Designing an antibody Fv against ribosomal protein bL21

An arginine stands on one strand of this target, with acidic side chains nearby and several light-chain residues of the starting antibody gathered around it. The target is large ribosomal subunit protein bL21 from Chloroflexota, possibly just one domain of it. Nothing here was measured: every structure and outcome comes from a predictive model.

Target sequence: MKKDLYAIIETGGKQYKVSPGDKVEVDFLNVGNGKDVELEKVLFIADSGDQIIGKPVVEKAKVTATCLEESKGEKVIVFKYKNKVRYRRKKGHRQLFSKLEIRDIIKPDGKAMSKPKKAKATAGGNS

Starting design: VH: EVQLVESGGGLVQPGGSLRLSCAASGFTFSDYGMSWVRQAPGKGLEWVANILYKGTTTYYLDSLKGRFTISRDNAKNSLYLQMNSLRAEDTAVYYCARKDSNGYGYLDPWGQGTLVTVSS VL: DIQMTQSPSSLSASVGDRVTITCRASQGNSKYFAWYQQKPGKAPKLLLYAASSLQSGVPSRFSGSGSGTDFTLTISSLQPEDFATYYCQQEYNFRFTFGQGTKVEIK

In silico complex, binder last:
Amino acid sequence: MKKDLYAIIETGGKQYKVSPGDKVEVDFLNVGNGKDVELEKVLFIADSGDQIIGKPVVEKAKVTATCLEESKGEKVIVFKYKNKVRYRRKKGHRQLFSKLEIRDIIKPDGKAMSKPKKAKATAGGNS
Amino acid sequence: EVQLVESGGGLVQPGGSLRLSCAASGFTFSDYGMSWVRQAPGKGLEWVANILYKGTTTYYLDSLKGRFTISRDNAKNSLYLQMNSLRAEDTAVYYCARKDSNGYGYLDPWGQGTLVTVSS
Amino acid sequence: DIQMTQSPSSLSASVGDRVTITCRASQGNSKYFAWYQQKPGKAPKLLLYAASSLQSGVPSRFSGSGSGTDFTLTISSLQPEDFATYYCQQEYNFRFTFGQGTKVEIK
């Protein structure tokens, strides 16, 4: 039976559904590229039929991640046409974001939900 | 100069406890995750535990969970390993090492290690 | 957990030889893969990270590569100071696994 493993986190006033291995863009955290990230505001955890519901947060739970990059969003260029003459209005608008690789969901009992699927005994595959 | 200096090793009887310390200098300690790695005499390297830079998230080798506790005091630039219920197979040199903060998975630098001997 | 198997366990070589050490992992991710050198009585020293990136201060005769689950450390021309034990290491979700080591000895 395949079970859903995920958490709902809140950061920057927004909520995100995350699972280990996800790449998620959140509002800018200003942590720096490559930095380890701890997301402590966990609202809900689903783990193989068990549910842990925050009141409003799940105490002692957290999501760990690695910040892959932080950037301002791409500028949006808006083209308008008026009286058969094309004119351009370039808006410098940036959305600030942090791109995270979700690594682990840690439950209140300290157990991690994300364990690698272990290949059998031999580390030696083929080339 | 970045330095890590372990202390607190020694001889202890099975079932005993020890607390290892690692004093960090030459870098902003609170920016980095830290690790303990051990090496039994004549054996290879074995990872023991990691702690993230805030000190609130920890990871352990599964077989050591519940006996060993990694902690840090960022105000004192110090890393700790509390080892309880020690067994003969815990005999090793214990290294303190700094985890990179660049989104990789490496350890640099390492301390020179402190020897823990568990023997009757 | 990730299984890491180095081969060979030991080898004998002469100064000037090309030496190749392999590490096979049950799961491979070159971003999180590193190699270390350890001399007797000393702490390990980082050689390479991200499978092929040379750490500052490490001689260019050391190189690394990785493809899928197979990773290789190469010493292009062995020097007297290179007789040591070499370890591969990989990180997965902030947990580390080391290979069992490869001892490089004087022939």

Binder residues carry H: for the heavy chain or L: for the light chain, and target residues have no prefix. Numbering runs sequentially along each chain, without an antibody scheme.

The arginine is R103, modelled in a salt bridge with L:E91 and in contact with L:Y32 and L:F94. The heavy chain covers the strand from G34 to E38, along with K62 and T64. Each variant is made from the best design so far and compared with it.

1. What does L:Y32->M do in CDR-L1? It is predicted to be very harmful. The tyrosine hydrogen-bonds to E101 and lies against R103, whereas with methionine the model cannot place the antibody reliably. Methionine has neither a hydroxyl for the carboxylate nor a flat ring for the arginine, and either loss could matter. The tyrosine stays.

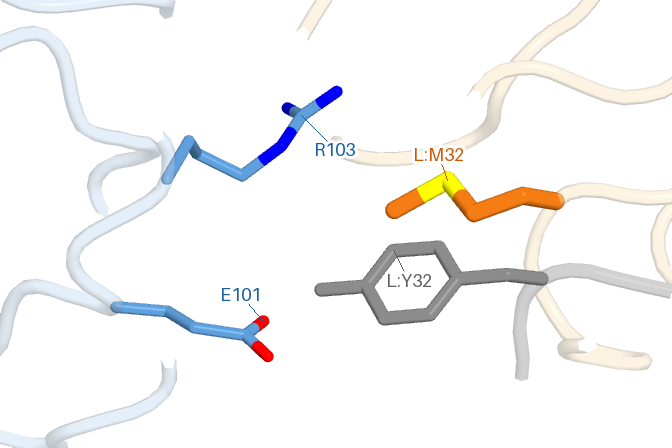
L:Y32->M near E101 and R103, with the old side chain in gray, the new one in orange and target residues in blue. The close-ups each come from a single predicted structure, whose polar contacts are dashed; the discussion ignores those that don't recur across predictions.

2. How does H:K54->S fare in CDR-H2? The calculation favors it. The lysine rests against E38 without forming a salt bridge, while serine hydrogen-bonds to it. H:Y53 also comes into contact with E38, although H:D31 loses its salt bridge and backbone hydrogen bond to K35. A short side chain may simply fit here better than a long, flexible one. The edit is carried forward.

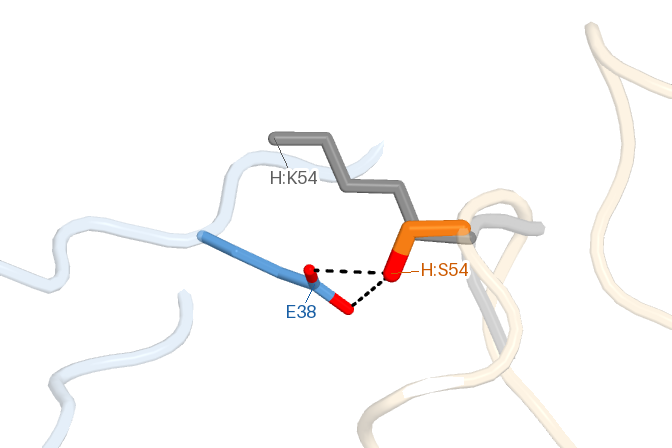
H:K54->S beside E38.

3. What comes of H:S101->F in CDR-H3? The variant is strongly disfavored by the calculation. Serine both touches K35 and hydrogen-bonds to it, but phenylalanine keeps only the touch. H:D31 regains its salt bridge to K35 and H:Y53 meets the same lysine, while L:F94 loses T64. A bulky nonpolar ring probably suits this polar spot poorly and shifts the fit elsewhere, so serine is kept.

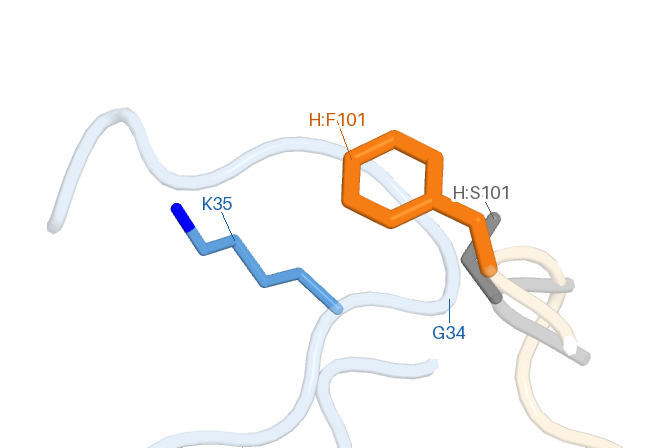
H:S101->F with G34 and K35.

4. What happens with H:K99->A, also in CDR-H3? The predicted effect is severely harmful. The lysine forms a salt bridge with D36, and the alanine variant has no dependable binding pose. A methyl group supplies neither charge nor reach, which suggests that D36 needs a positive partner. The edit is dropped.

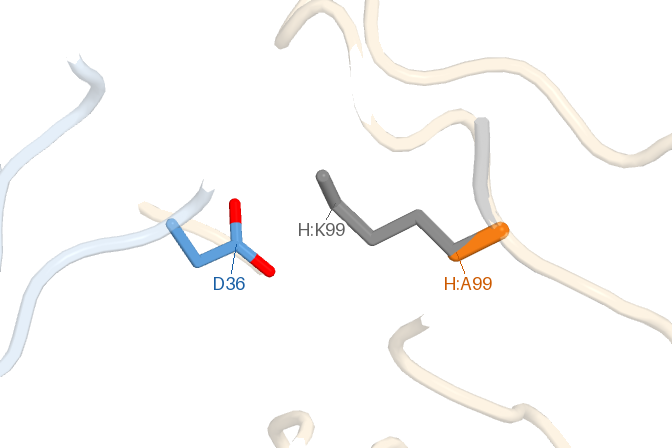
H:K99->A near D36, with the variant laid onto the earlier design's pose.

5. What is the effect of H:Y59->S in CDR-H2? The calculation disfavors it heavily. In the best design so far, this tyrosine hydrogen-bonds to T64 and D104, and with serine the modelled docking becomes uncertain. Serine still has a hydroxyl, but presumably holds it too close to the backbone to reach those partners. Tyrosine remains.

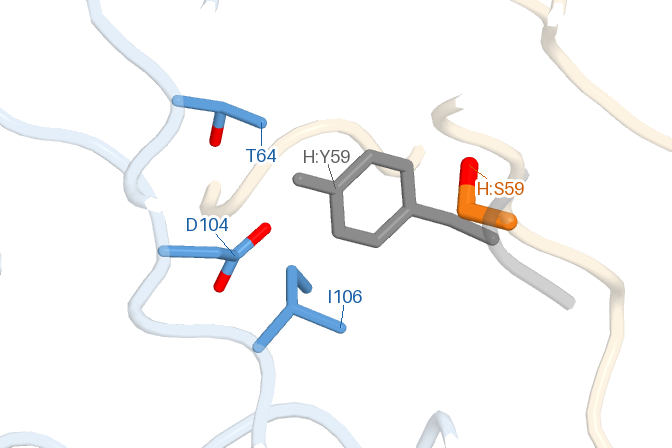
H:Y59->S with T64, D104 and I106.

6. How about H:T57->Y in the same loop? It is predicted to do great harm. Threonine hydrogen-bonds to E38 and K62, while the tyrosine variant yields no trustworthy complex. The likely trouble is size, since a large ring would crowd the site and carry the hydroxyl past the spot where it serves both residues. Threonine is retained.

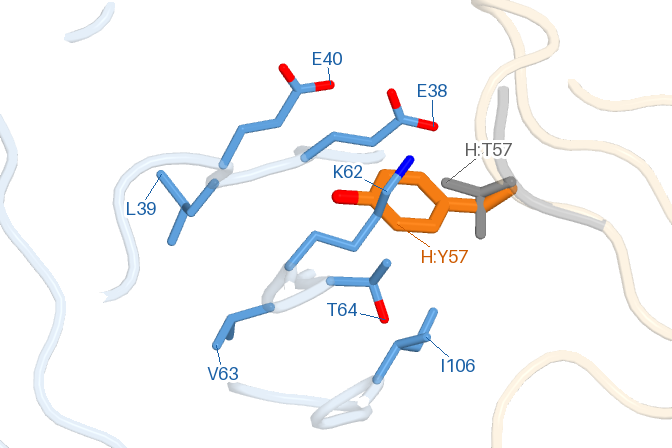
H:T57->Y near E38, K62 and T64, with the variant laid onto the earlier design's pose.

7. What does H:Y59->L give? This variant is sharply disfavored by the calculation. Leucine cannot make the tyrosine's hydrogen bonds to T64 and D104, and the model again finds no convincing placement. Neither a short hydroxyl side chain nor nonpolar bulk is enough, so the position appears to need tyrosine's combination of ring, length and polar tip. The edit is discarded.

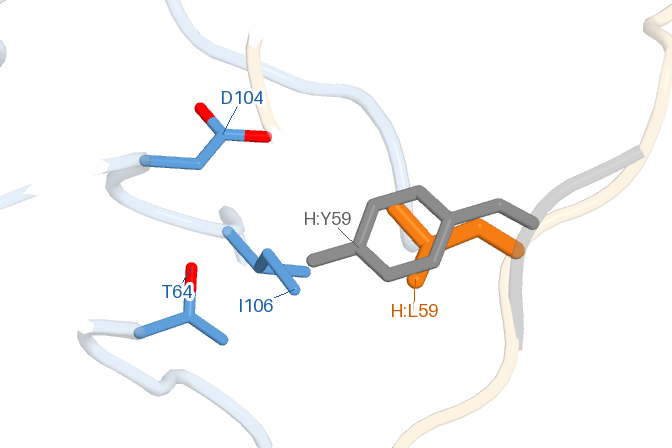
H:Y59->L with T64, D104 and I106.

8. Where does H:K99->S lead? The prediction is that it is highly harmful. As with alanine, the lysine's salt bridge to D36 is removed and the pose becomes unreliable. A small polar group evidently cannot stand in for a long, charged one in this design. The lysine stays.

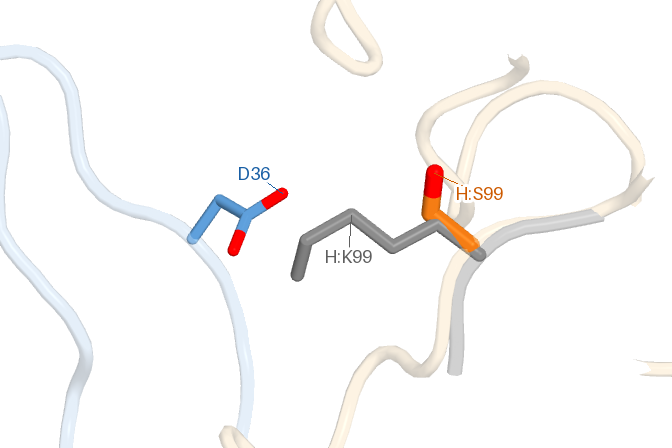
H:K99->S near D36, with the variant laid onto the earlier design's pose.

9. What follows from H:L52->F in CDR-H2? It is predicted to be helpful. Leucine touches only E38, whereas phenylalanine spreads across D36, E38 and T64. In exchange, H:Y53 eases away from D36 and E38, and H:T56 loses a hydrogen bond to K62. The broad ring plausibly covers the strand surface better, since even polar residues offer carbon atoms to lie against. This variant becomes the best design so far.

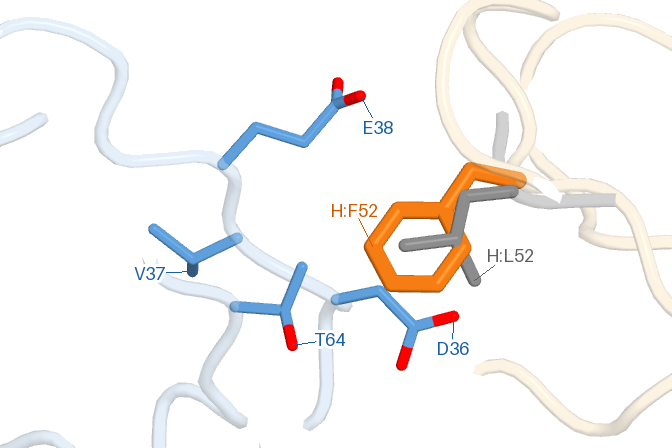
H:L52->F with D36, V37, E38 and T64.

10. How does L:Y92->W turn out in CDR-L3? It is predicted to be harmless, with no clear gain. Tyrosine hydrogen-bonds to the backbone of S114 and leans on P116. Tryptophan gives up that bond but lies against K115 and P116, and L:Q27 also reaches P116. Added surface contact seems to balance the lost bond along this target loop. The design keeps tyrosine.

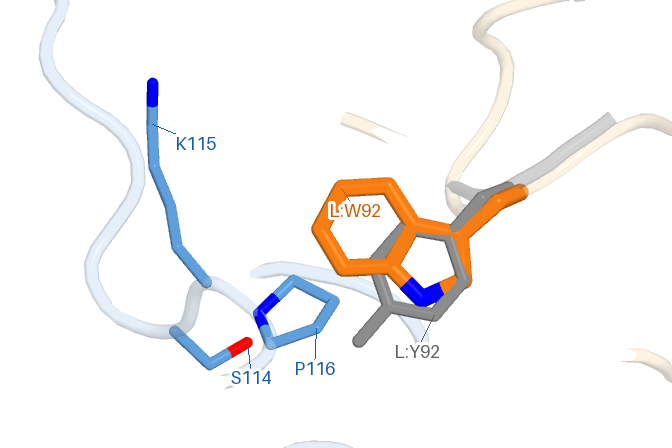
L:Y92->W with S114, K115 and P116.

11. What results from H:G103->S in CDR-H3? The calculation disfavors it. Glycine makes a backbone-to-backbone hydrogen bond with G34. Serine preserves this, adds hydrogen bonds to the G34 backbone and to D36, and touches T66, while H:Y53 gains a bond to the D36 backbone. These contacts do not explain the outcome, though the loop may need a shape that glycine adopts more easily. Glycine stays.

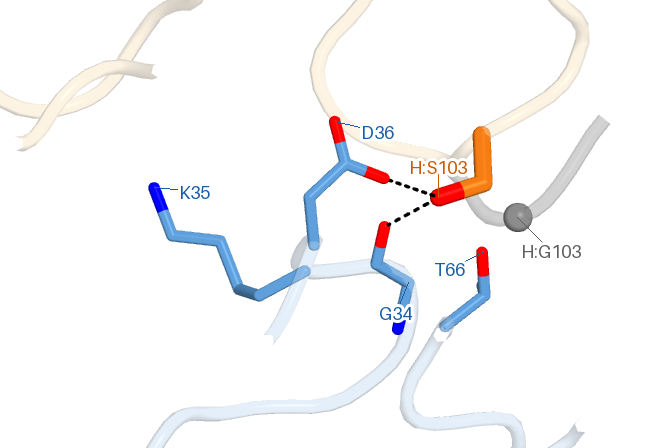
H:G103->S with G34, K35, D36 and T66.

12. What about H:T56->S in CDR-H2? The calculation is indifferent to it. Both residues hydrogen-bond to K62 through their own backbone, but serine lacks threonine's bond to E38. Elsewhere, L:Q27 picks up a hydrogen bond to the K117 backbone. The lost bond may be dispensable because H:S54 and H:T57 also engage E38. The edit is not carried forward.

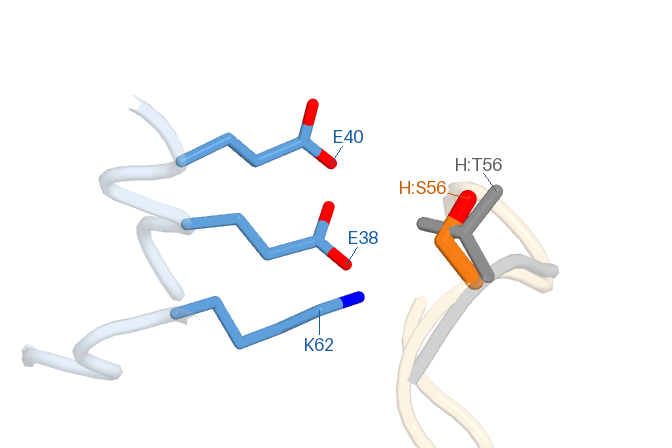
H:T56->S with E38, E40 and K62.

13. What does H:Y53->R bring to CDR-H2? The variant is favored by the calculation. By now the tyrosine only grazes D36 and E38. Arginine lies along K35 and D36, forms a salt bridge with D36, and makes hydrogen bonds with it that involve the backbone of each residue. L:F94 gains contact with A65, and L:R95 gains a salt bridge to D104. Meanwhile the salt bridges from H:K99 to D36 and from L:K31 to E101 disappear, and L:Y32 stops lying against R103. Arginine seems to take over as the positive partner of D36 and to hold it more fully. The edit is kept.

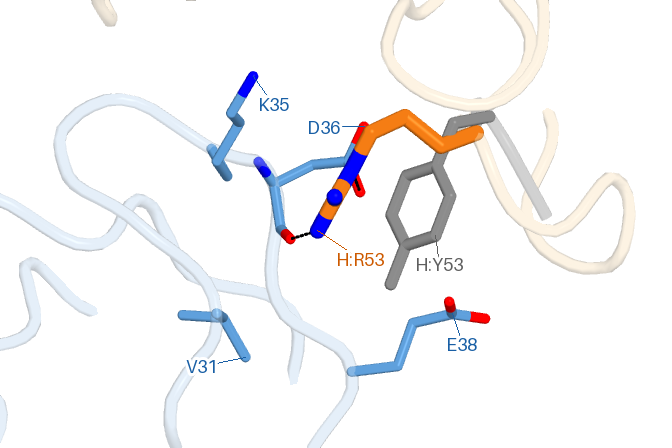
H:Y53->R with V31, K35, D36 and E38.

14. What happens with H:S54->G? It is predicted to be harmless but no help. Serine hydrogen-bonds to E38, while glycine has no lasting contact with the target. That bond therefore looks optional, and the earlier gain at this position may owe more to removing lysine than to adding a hydroxyl. Serine remains.

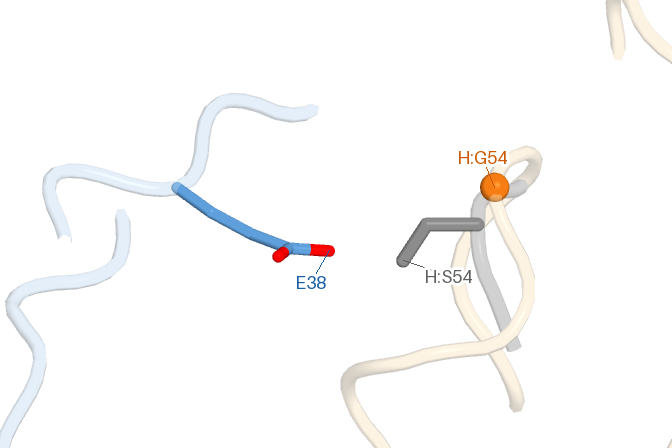
H:S54->G beside E38.

The best design overall is the one from variant 13, which carries H:L52->F/H:Y53->R/H:K54->S. The calculation favors it strongly over the start and models its interface with confidence.

Final design: VH: EVQLVESGGGLVQPGGSLRLSCAASGFTFSDYGMSWVRQAPGKGLEWVANIFRSGTTTYYLDSLKGRFTISRDNAKNSLYLQMNSLRAEDTAVYYCARKDSNGYGYLDPWGQGTLVTVSS VL: DIQMTQSPSSLSASVGDRVTITCRASQGNSKYFAWYQQKPGKAPKLLLYAASSLQSGVPSRFSGSGSGTDFTLTISSLQPEDFATYYCQQEYNFRFTFGQGTKVEIK

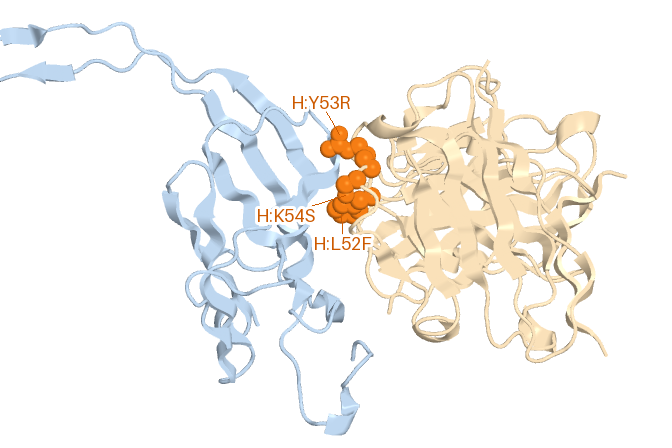
The whole final complex, with the target in pale blue, the binder in pale orange and side chains that differ from the start as orange spheres.

What does this target want from a binder? The predictions favor a long, positive side chain for D36, supplied first by H:K99 and finally by H:R53. Shortening H:K99 was tested only before that arginine arrived, so its importance in the final design is unknown. They also favor a broad aromatic ring at H:52 across D36, E38 and T64, a small residue at H:54, and a compact hydroxyl at H:57 between E38 and K62.

Tyrosine is preferred at H:59, reaching T64 and D104, and at L:32, where it finally hydrogen-bonds to E101 and R103. The modelled salt bridges from L:E91 to R103 and from L:R95 to D104 complete this side of the interface along with the ring of L:F94, although none of these residues was edited. H:56 accepts serine and L:92 accepts tryptophan without predicted benefit.

The predictions argue against large rings at H:57 and H:101, against replacing the tyrosines at H:59 and L:32, and against leaving D36 without a positive partner. They also favor keeping glycine at H:103, where extra hydrogen bonds come with a poorer result.